User: The target is a thioredoxin-like fold domain-containing protein from a Heimdallarchaeota archaeon.

Target sequence: MKKPKVEVFSPVGVCGCSFATWIDNVWDILMKYKDYLEIESLTSDSSRAHKLGVGGQTVVINGESIPVFLLEQTLLKLLGKTLPIGDVL

Starting antibody Fv, numbered sequentially along each chain: VH: QVQLQQSGSELVRPGASVKLSCKASGYTFTKYNMHWVKQRPGQGLEWIGTIITFIRQAYYDEKFKNKATLTVDTSSSTAFMQLSSLTSEDSAVYFCTRTLPFGRSAGNLDYWGQGTLVTVSA VL: QAVVTQESALTTSPGETVTLTCRSSTGIGRSRYFVNWVQEKPDHFFTGLIGDASNRLPGVPARFSGSLIGHKAALTITGAQTEDESVYFCALVGPGYVVFGGGTKLTVL

The two are predicted to dock like this:
Amino acid sequence: MKKPKVEVFSPVGVCGCSFATWIDNVWDILMKYKDYLEIESLTSDSSRAHKLGVGGQTVVINGESIPVFLLEQTLLKLLGKTLPIGDVL
Amino acid sequence: QVQLQQSGSELVRPGASVKLSCKASGYTFTKYNMHWVKQRPGQGLEWIGTIITFIRQAYYDEKFKNKATLTVDTSSSTAFMQLSSLTSEDSAVYFCTRTLPFGRSAGNLDYWGQGTLVTVSA
Amino acid sequence: QAVVTQESALTTSPGETVTLTCRSSTGIGRSRYFVNWVQEKPDHFFTGLIGDASNRLPGVPARFSGSLIGHKAALTITGAQTEDESVYFCALVGPGYVVFGGGTKLTVL
């Protein structure tokens, strides 16, 4: 099974107020599933961001831009039977 | 090779300010967060604050938010910490260390600066 | 914020197995932060040992291992050596903070 690729694009040189809230929300979700994901940090000025046509404060999963409010449900759908069911530690 | 090179020791008077530097090399500076840490003699480590280098956003422990100011110069790959209104309580060795926020090897305090001794003396 | 507690000191002998622990009142896990172990050698020489509770960093000797046991983080040195005499810190790394334990001074006699 190939782990979903999750690319986290951070802004360059902008106000950090909205970024702080955004990154906390992304962190809280991604950390739950980190063992099942291939996560990469990038910036909005990277060649990868340009190729994808995305800006900062963007999460891309398997090439698709995903808004934070859909992030966890998107991961649950992709991970399906990969996740252990039941108790957490 | 990854290296965090800190500025030389400082001998300063109470009430003055000092600006410490941490020059990064061997990696993409803006991909990593930079943390600043205080160690007084015979004591453990205190987290001072963290700067997210690519947006220049800093976060501080409550104890240090009126003491320390974290900045970066991305063109020189250098992080700075200014300490203001120095007192004897500020005499310590100060370290910089990095983490990658996401990805392979994320969250590792893998490299540390050599430390900068600050001595506040009347 | 969270208080992270470690043994203040431990003594072992060359060849022995020793385990250092790191605990918090709310328990230590991997779902909210990255758990680190860091070594302080003499003259303020700090290096990372373990990341994300159990991942040995490059260049770290295989005798060092990290684990989560009973909602505590543990650093185990299997076959301690005299050069392992150091202070060891655990640290919890969040998105914009780091919480350090008090540090454990390990003596190897």
């Amino acid at each position: 099974m190939k782990k979903p690729k999750v690319e986290v694009f951070s802004p360059v040189g902008v106000c950090g107020c909205s970024f702080a809230t955004w990154i906390d929300n992304v962190w809280d979700i991604l950390m739950k599933y980190k063992d099942y994901l291939e996560i990469e940090s990038l910036t909005s000025d990277s060649s990868r961001a340009h190729k994808l046509g995305v800006g900062g404060q963007t999460v891309v999963i398997n090439g698709e831009s995903i808004p934070v409010f859909l992030l966890e449900q998107t991961l649950l759908k992709l991970l399906g039977k990969t996740l252990p069911i039941g108790d957490v530690l | 090779q990854v290296q965090l090179q800190q500025s030389g020791s400082e001998l300063v008077r109470p009430g003055a300010s000092v600006k410490l530097s941490c020059k990064a090399s061997g990696y993409t500076f803006t991909k990593y967060n930079m943390h600043w840490v205080k160690q007084r003699p015979g004591q453990g480590l205190e987290w001072i604050g963290t700067i997210i280098t690519f947006i220049r956003q800093a976060y501080y422990d409550e104890k240090f938010k009126n003491k320390a100011t974290l900045t970066v110069d991305t063109s020189s790959s250098t992080a700075f910490m200014q300490l203001s209104s120095l007192t004897s309580e500020d005499s310590a060795v100060y370290f910089c260390t990095r983490t990658l926020p996401f990805g392979r090897s994320a969250g590792n305090l893998d490299y540390w600066g050599q430390g900068t001794l600050v001595t506040v003396s009347a | 914020q969270a208080v992270v507690t470690q043994e203040s000191a431990l003594t072992t002998s060359p060849g022995e197995t020793v385990t250092l622990t790191c605990r918090s009142s709310t328990g230590i896990g991997r779902s909210r932060y990255f758990v680190n172990w860091v070594q302080e050698k003499p003259d303020h020489f700090f290096t990372g040992l373990i990341g994300d509770a159990s991942n040995r960093l490059p260049g770290v000797p295989a005798r060092f291992s990290g684990s989560l046991i009973g909602h505590k983080a543990a650093l185990t040195i299997t076959g301690a050596q005299t050069e392992d005499e150091s202070v060891y810190f655990c640290a919890l790394v969040g998105p914009g903070y780091v919480v350090f334990g008090g540090g454990t001074k390990l003596t190897v006699l």

Expert: All structures and binding outcomes here are computational estimates, and none has been measured.

User: What happens with heavy isoleucine 52 to valine and light aspartate 52 to asparagine?

Expert: The pair brings a large predicted loss. Heavy Ile52 in CDR-H2 rests against target Phe19, and light Asp52 in CDR-L2 forms a salt bridge with target Lys34. The candidate has no reliable placement, and either the shorter side chain or the missing charge could be responsible.

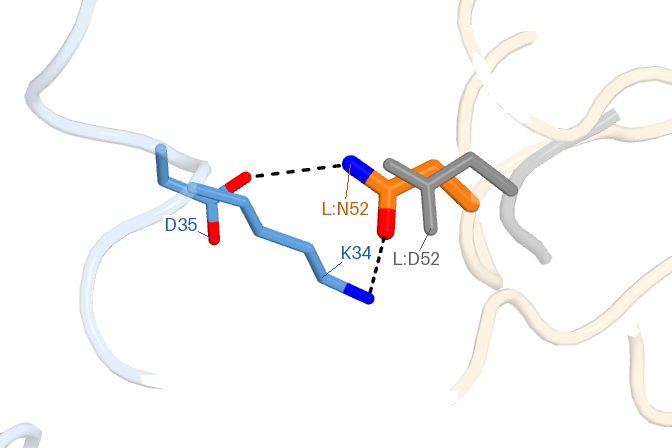
Light aspartate 52 to asparagine beside target Lys34 and Asp35, with the old side chain gray, the new one orange and target residues blue. The close-ups each come from a single predicted structure, whose polar contacts are dashed; the text counts only contacts that most of the models share.

User: And light phenylalanine 34 to glycine with light glycine 94 to arginine?

Expert: Another large predicted loss. Light Phe34 in CDR-L1 covers target Trp27, Met31 and Lys34, while light Gly94 in CDR-L3 grazes Trp27. No dependable complex emerges, perhaps because a ring disappears or because arginine crowds the loop.

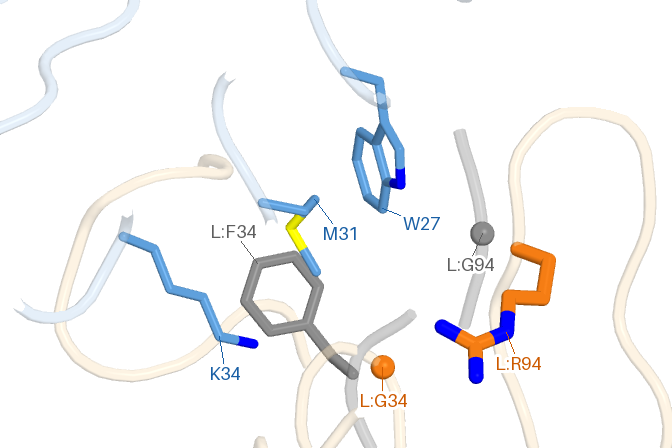
Light phenylalanine 34 to glycine and glycine 94 to arginine, overlaid on the earlier pose with target Trp27, Met31 and Lys34.

User: What about light isoleucine 28 to phenylalanine?

Expert: The predicted loss is large. Light Ile28 has no consistent target contact, so contacts don't explain why the binding pose becomes uncertain. The ring may distort CDR-L1.

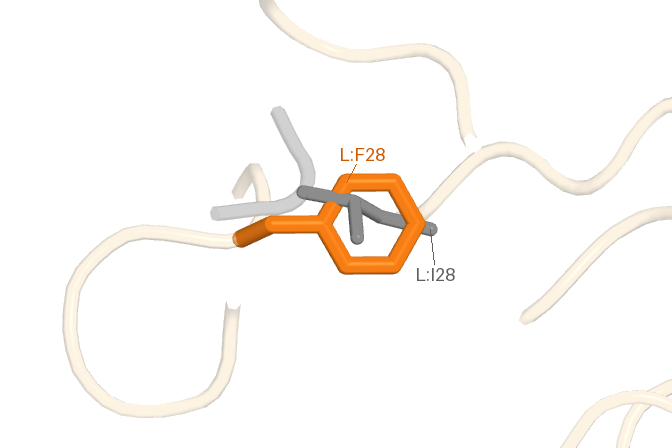
Light isoleucine 28 to phenylalanine, overlaid on the earlier pose with no target residue close enough to draw.

User: Heavy phenylalanine 102 to glutamine, plus light proline 95 to leucine?

Expert: Together they give a large predicted loss. Heavy Phe102 in CDR-H3 nestles among target Val8, Ile23, Trp27, Leu30 and Ile39, and light Pro95 leans on Trp27. The candidate fails to dock convincingly. Polar glutamine seems ill suited to that hydrophobic pocket, though losing proline may also matter.

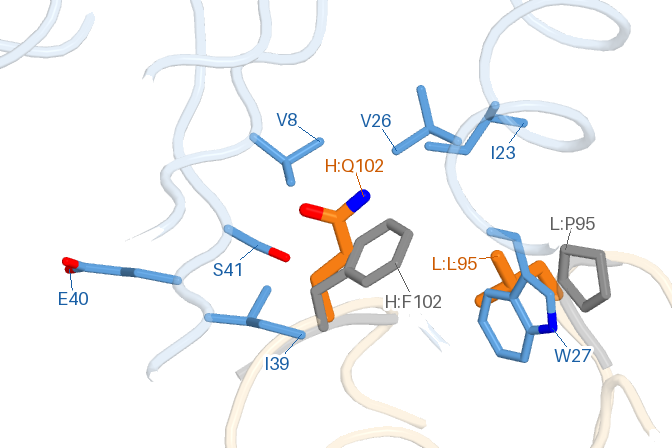
Heavy phenylalanine 102 to glutamine and light proline 95 to leucine, overlaid on the earlier pose near target Val8, Ile23, Trp27 and Ile39.

User: How does heavy glycine 103 to valine fare with light arginine 32 to phenylalanine?

Expert: It comes out as a large predicted loss. Heavy Gly103 hydrogen-bonds backbone to backbone with target Ile39, and light Arg32 has a backbone hydrogen bond with target Trp27. The new arrangement is unresolved; either swap could disturb these close approaches.

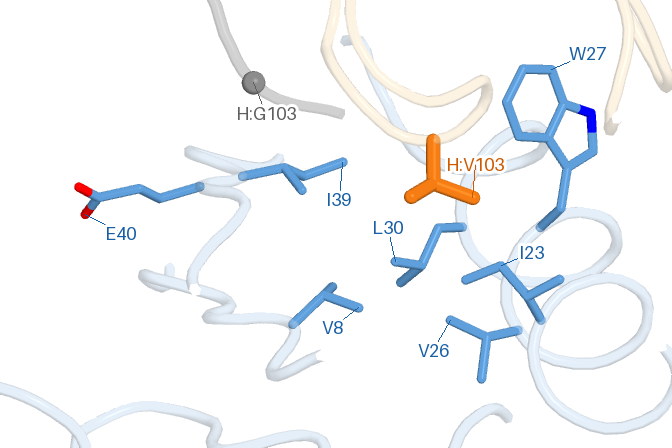
Heavy glycine 103 to valine, overlaid on the earlier pose near target Trp27, Leu30 and Ile39.

User: What about heavy proline 101 to leucine and heavy arginine 104 to proline?

Expert: This is a large predicted gain, and it becomes the working design. Heavy Pro101 only brushes target Trp27 and Ser41, whereas leucine settles against Ile23 and Trp27 on the target's helix. Heavy position 104 trades a glancing contact with target Glu38 for one with Ile39. Better hydrophobic packing and a stiffer CDR-H3 are both plausible, but their shares can't be separated.

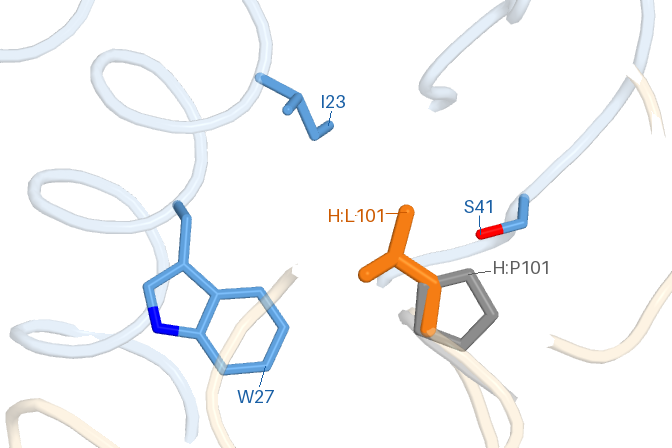
Heavy proline 101 to leucine with target Ile23, Trp27 and Ser41.

User: Suppose heavy phenylalanine 102 and light phenylalanine 34 both go to tyrosine?

Expert: A large predicted loss follows. Both rings lie against largely nonpolar target surface around Trp27, where an added hydroxyl may lack room or a partner. With no trustworthy pose, neither swap can be singled out.

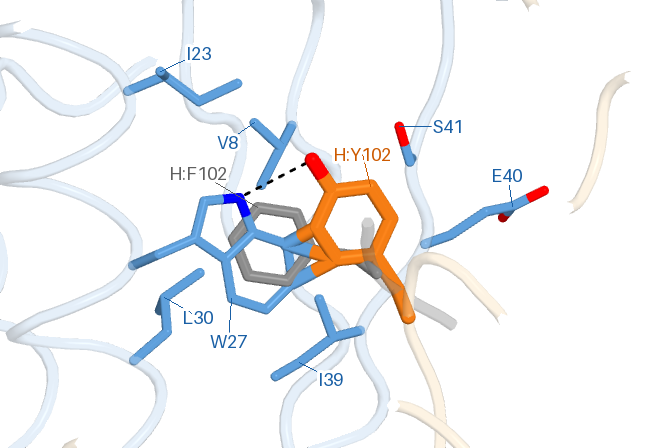
Heavy phenylalanine 102 to tyrosine among target Val8, Ile23, Trp27, Leu30 and Ile39.

User: Heavy glycine 103 to isoleucine with light aspartate 52 to glutamate?

Expert: That too is a large predicted loss. Heavy Gly103 now just skims target Ile39, and light Asp52 pairs with target Lys34. The candidate finds no clear seat. Isoleucine adds bulk, while glutamate keeps the charge but may misplace it.

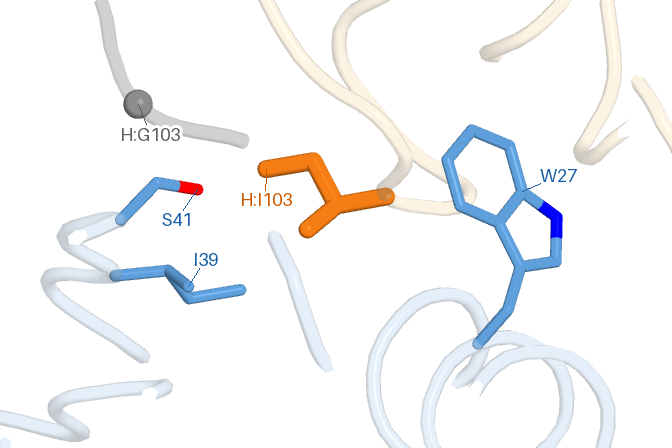
Heavy glycine 103 to isoleucine, overlaid on the earlier pose near target Trp27, Ile39 and Ser41.

User: And heavy phenylalanine 102 to isoleucine alone?

Expert: The swap causes a large predicted loss. Isoleucine touches target Val8, Trp27, Ile39 and Ser41, but gives up Ile23, Leu30 and the backbone hydrogen bond to Ser41. Hydrophobicity alone seems insufficient; the pocket apparently suits the ring's reach and flat shape.

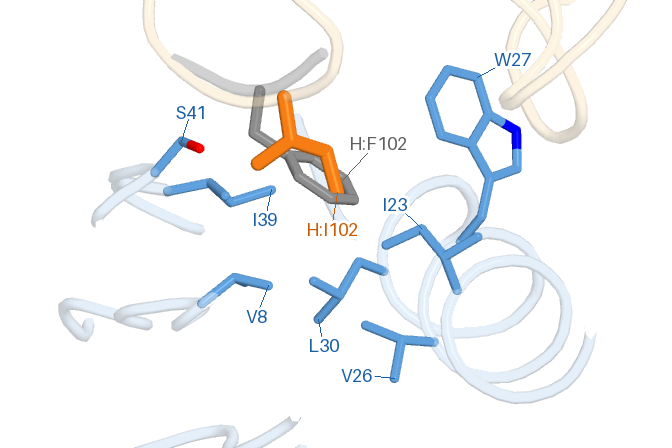
Heavy phenylalanine 102 to isoleucine among target Val8, Ile23, Trp27, Leu30, Ile39 and Ser41.

User: What does heavy glycine 103 to tryptophan do?

Expert: It produces a large predicted loss. Glycine lies beside target Ile39, and with tryptophan the complex is poorly defined. As with the valine and isoleucine candidates, this suggests little room here, or a backbone turn that needs glycine.

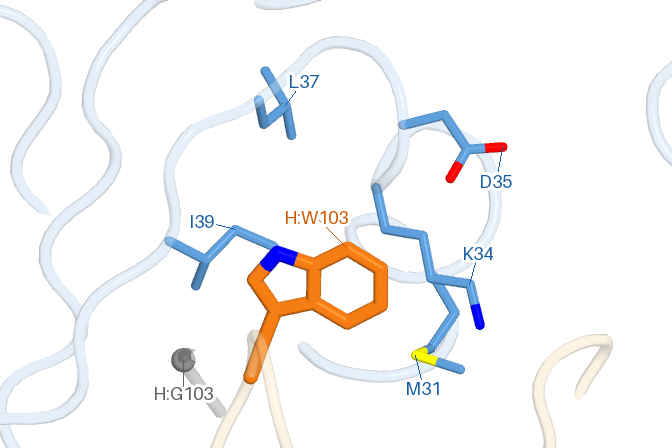
Heavy glycine 103 to tryptophan, overlaid on the earlier pose near target Met31, Lys34 and Ile39.

User: Light glycine 29 to leucine?

Expert: That gives a predicted gain and joins the working design. Glycine faintly touches target Leu89, and leucine makes no lasting target contact, so the interface doesn't explain it. Leucine might steady CDR-L1.

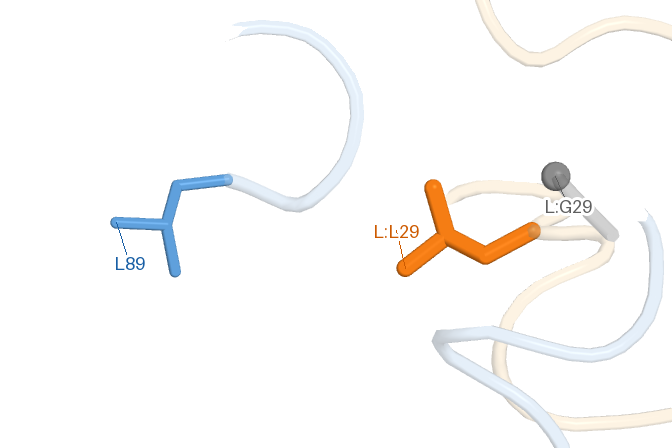
Light glycine 29 to leucine with target Leu89.

User: How about light glycine 96 to arginine?

Expert: A predicted gain results, and the working design takes it on. Glycine has no regular target partner, but arginine reaches from CDR-L3 across target Ala20 and Ile23 and forms a salt bridge with Asp24. Its long aliphatic stem and charged tip appear to match this mixed stretch of helix.

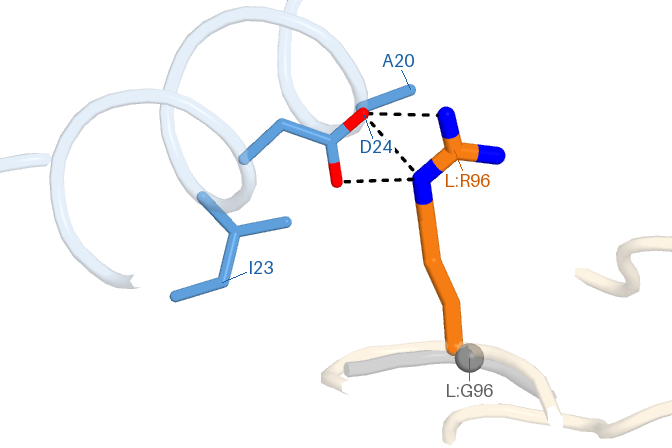
Light glycine 96 to arginine with target Ala20, Ile23 and Asp24.

User: Light arginine 30 to threonine with light proline 95 to phenylalanine?

Expert: The combination shows a large predicted loss. Threonine gives up light Arg30's salt bridge with target Asp35 and its packing and backbone hydrogen bond with Lys34. Light Phe95 keeps target Trp27 and adds Ile23. Meanwhile heavy Ile52 and Phe54 leave target Phe19, and Phe54 loses its backbone bond to Gly13. New CDR-H2 contacts with target Ser10, Val12 and Leu42 suggest a shifted fit that doesn't compensate.

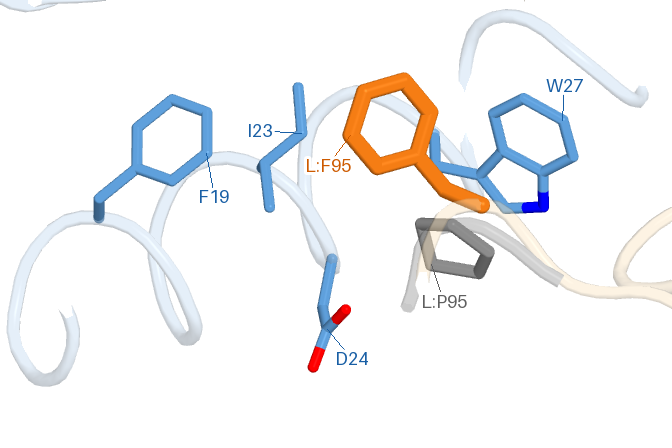
Light proline 95 to phenylalanine with target Phe19, Ile23, Asp24 and Trp27.

User: What about light arginine 96 to proline?

Expert: Here the predicted loss is large. Proline cannot supply the salt bridge to target Asp24 or arginine's reach over Ala20 and Ile23. The whole pose becomes doubtful, so proline may also bend CDR-L3 unfavorably.

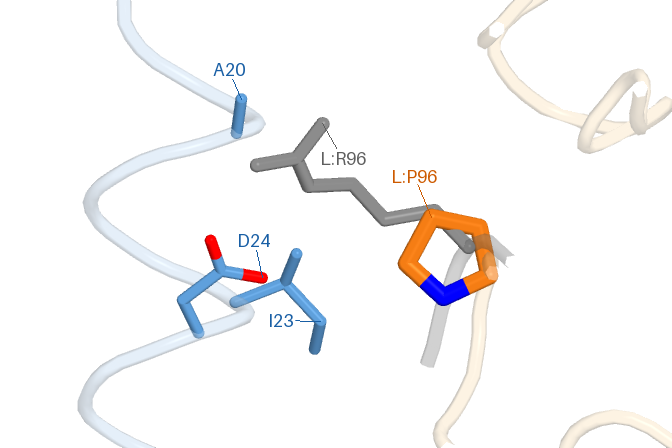
Light arginine 96 to proline, overlaid on the earlier pose with target Ala20, Ile23 and Asp24.

User: And heavy leucine 100 to aspartate?

Expert: Predicted binding is essentially unchanged, and leucine stays. It has no persistent target contact, and aspartate merely grazes target Ser41. Heavy Phe102 exchanges its hydrogen bond to Ser41 for simple packing. Position 100 seems peripheral enough to tolerate a charge.

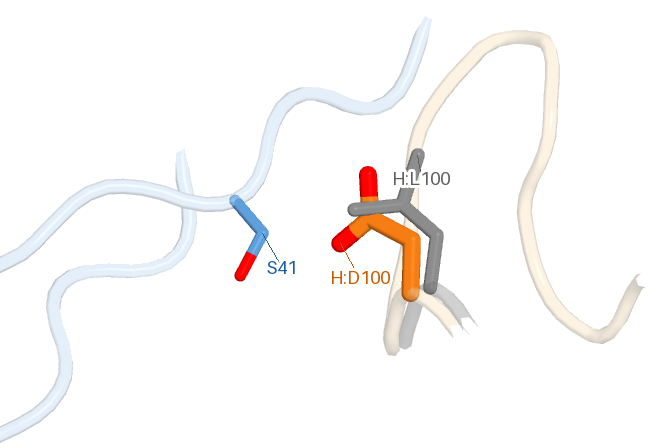
Heavy leucine 100 to aspartate beside target Ser41.

User: Heavy phenylalanine 102 to tyrosine with light arginine 96 to phenylalanine?

Expert: They amount to a large predicted loss. Tyrosine occupies the pocket but lacks the backbone hydrogen bond to target Ser41. Light Phe96 lies over target Ala20, Ile23 and Asp24 without a salt bridge, and light Phe34 slips off target Lys34. The extra packing apparently cannot replace the polar pairings.

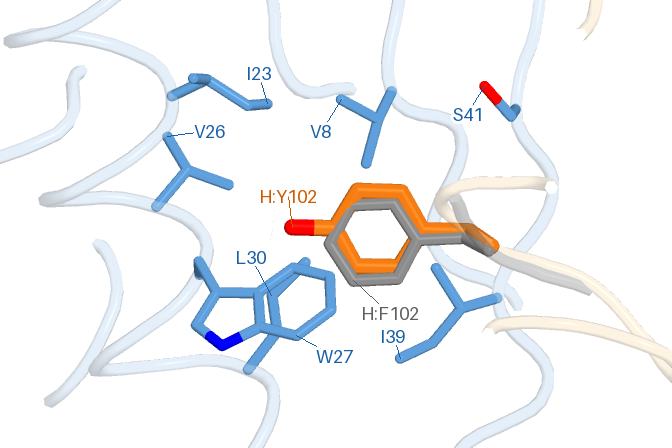
Heavy phenylalanine 102 to tyrosine with target Val8, Ile23, Trp27, Leu30, Ile39 and Ser41.

User: Heavy isoleucine 52 to threonine with light valine 93 to proline?

Expert: The outcome is a large predicted loss. Smaller, polar threonine loses target Phe19, while light Pro93 brushes target Trp27 as valine does. Light Arg30 also lets go of target Lys34, although heavy Phe102 picks up Met31 and light Pro95 picks up Ile23. Either swap could drive this rearrangement.

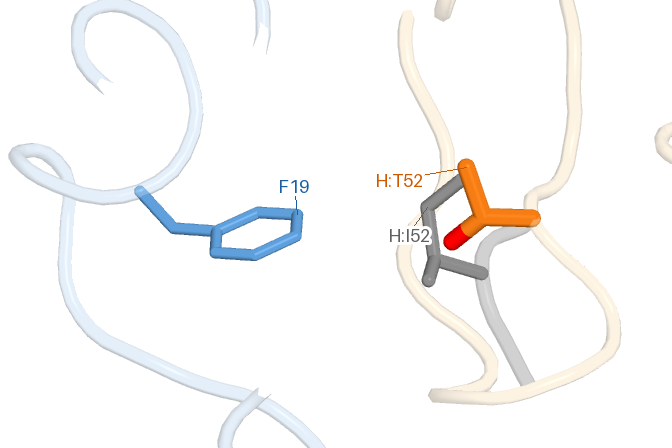
Heavy isoleucine 52 to threonine beside target Phe19.

User: Which design is best overall, and what does this target want?

Expert: The working design with heavy Leu101 and Pro104 and light Leu29 and Arg96 is best, a large predicted gain over the start with a confidently modelled interface.

Final sequence: VH: QVQLQQSGSELVRPGASVKLSCKASGYTFTKYNMHWVKQRPGQGLEWIGTIITFIRQAYYDEKFKNKATLTVDTSSSTAFMQLSSLTSEDSAVYFCTRTLLFGPSAGNLDYWGQGTLVTVSA VL: QAVVTQESALTTSPGETVTLTCRSSTGILRSRYFVNWVQEKPDHFFTGLIGDASNRLPGVPARFSGSLIGHKAALTITGAQTEDESVYFCALVGPRYVVFGGGTKLTVL

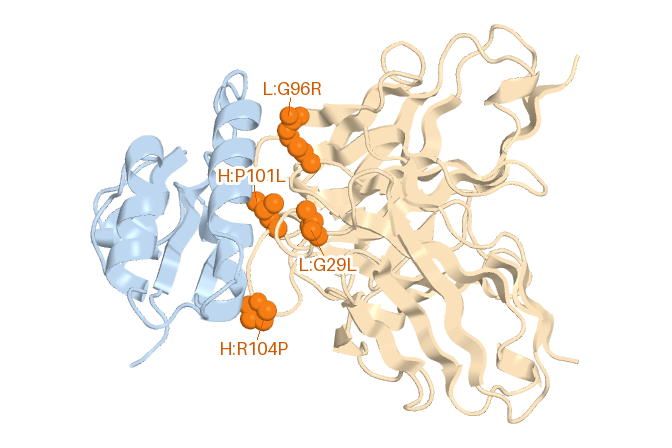
The final complex, with the target pale blue, the binder pale orange and side chains that differ from the start as orange spheres.

The predictions favor phenylalanine at heavy 102, filling the pocket between the target's helix and strands, with glycine at heavy 103 against target Ile39. They favor heavy Leu101, covering target Ile23 and Trp27, together with heavy Pro104. Hydrophobic heavy Ile52, Phe54 and Ile55 surround target Phe19, while light Phe34 and Pro95 lie against Trp27, though these are never tested singly.

Around that core, the modelled interface pairs opposite charges: light Arg96 with target Asp24, light Arg30 with Asp35, and light Asp52 with Lys34. Of these, only Arg96 is isolated by single swaps. Light Ile28 and Leu29 seem to matter indirectly.

The predictions argue against replacing heavy Phe102, adding bulk at heavy 103 or light 28, putting proline at light 96, or trading salt bridges for extra hydrophobic contact.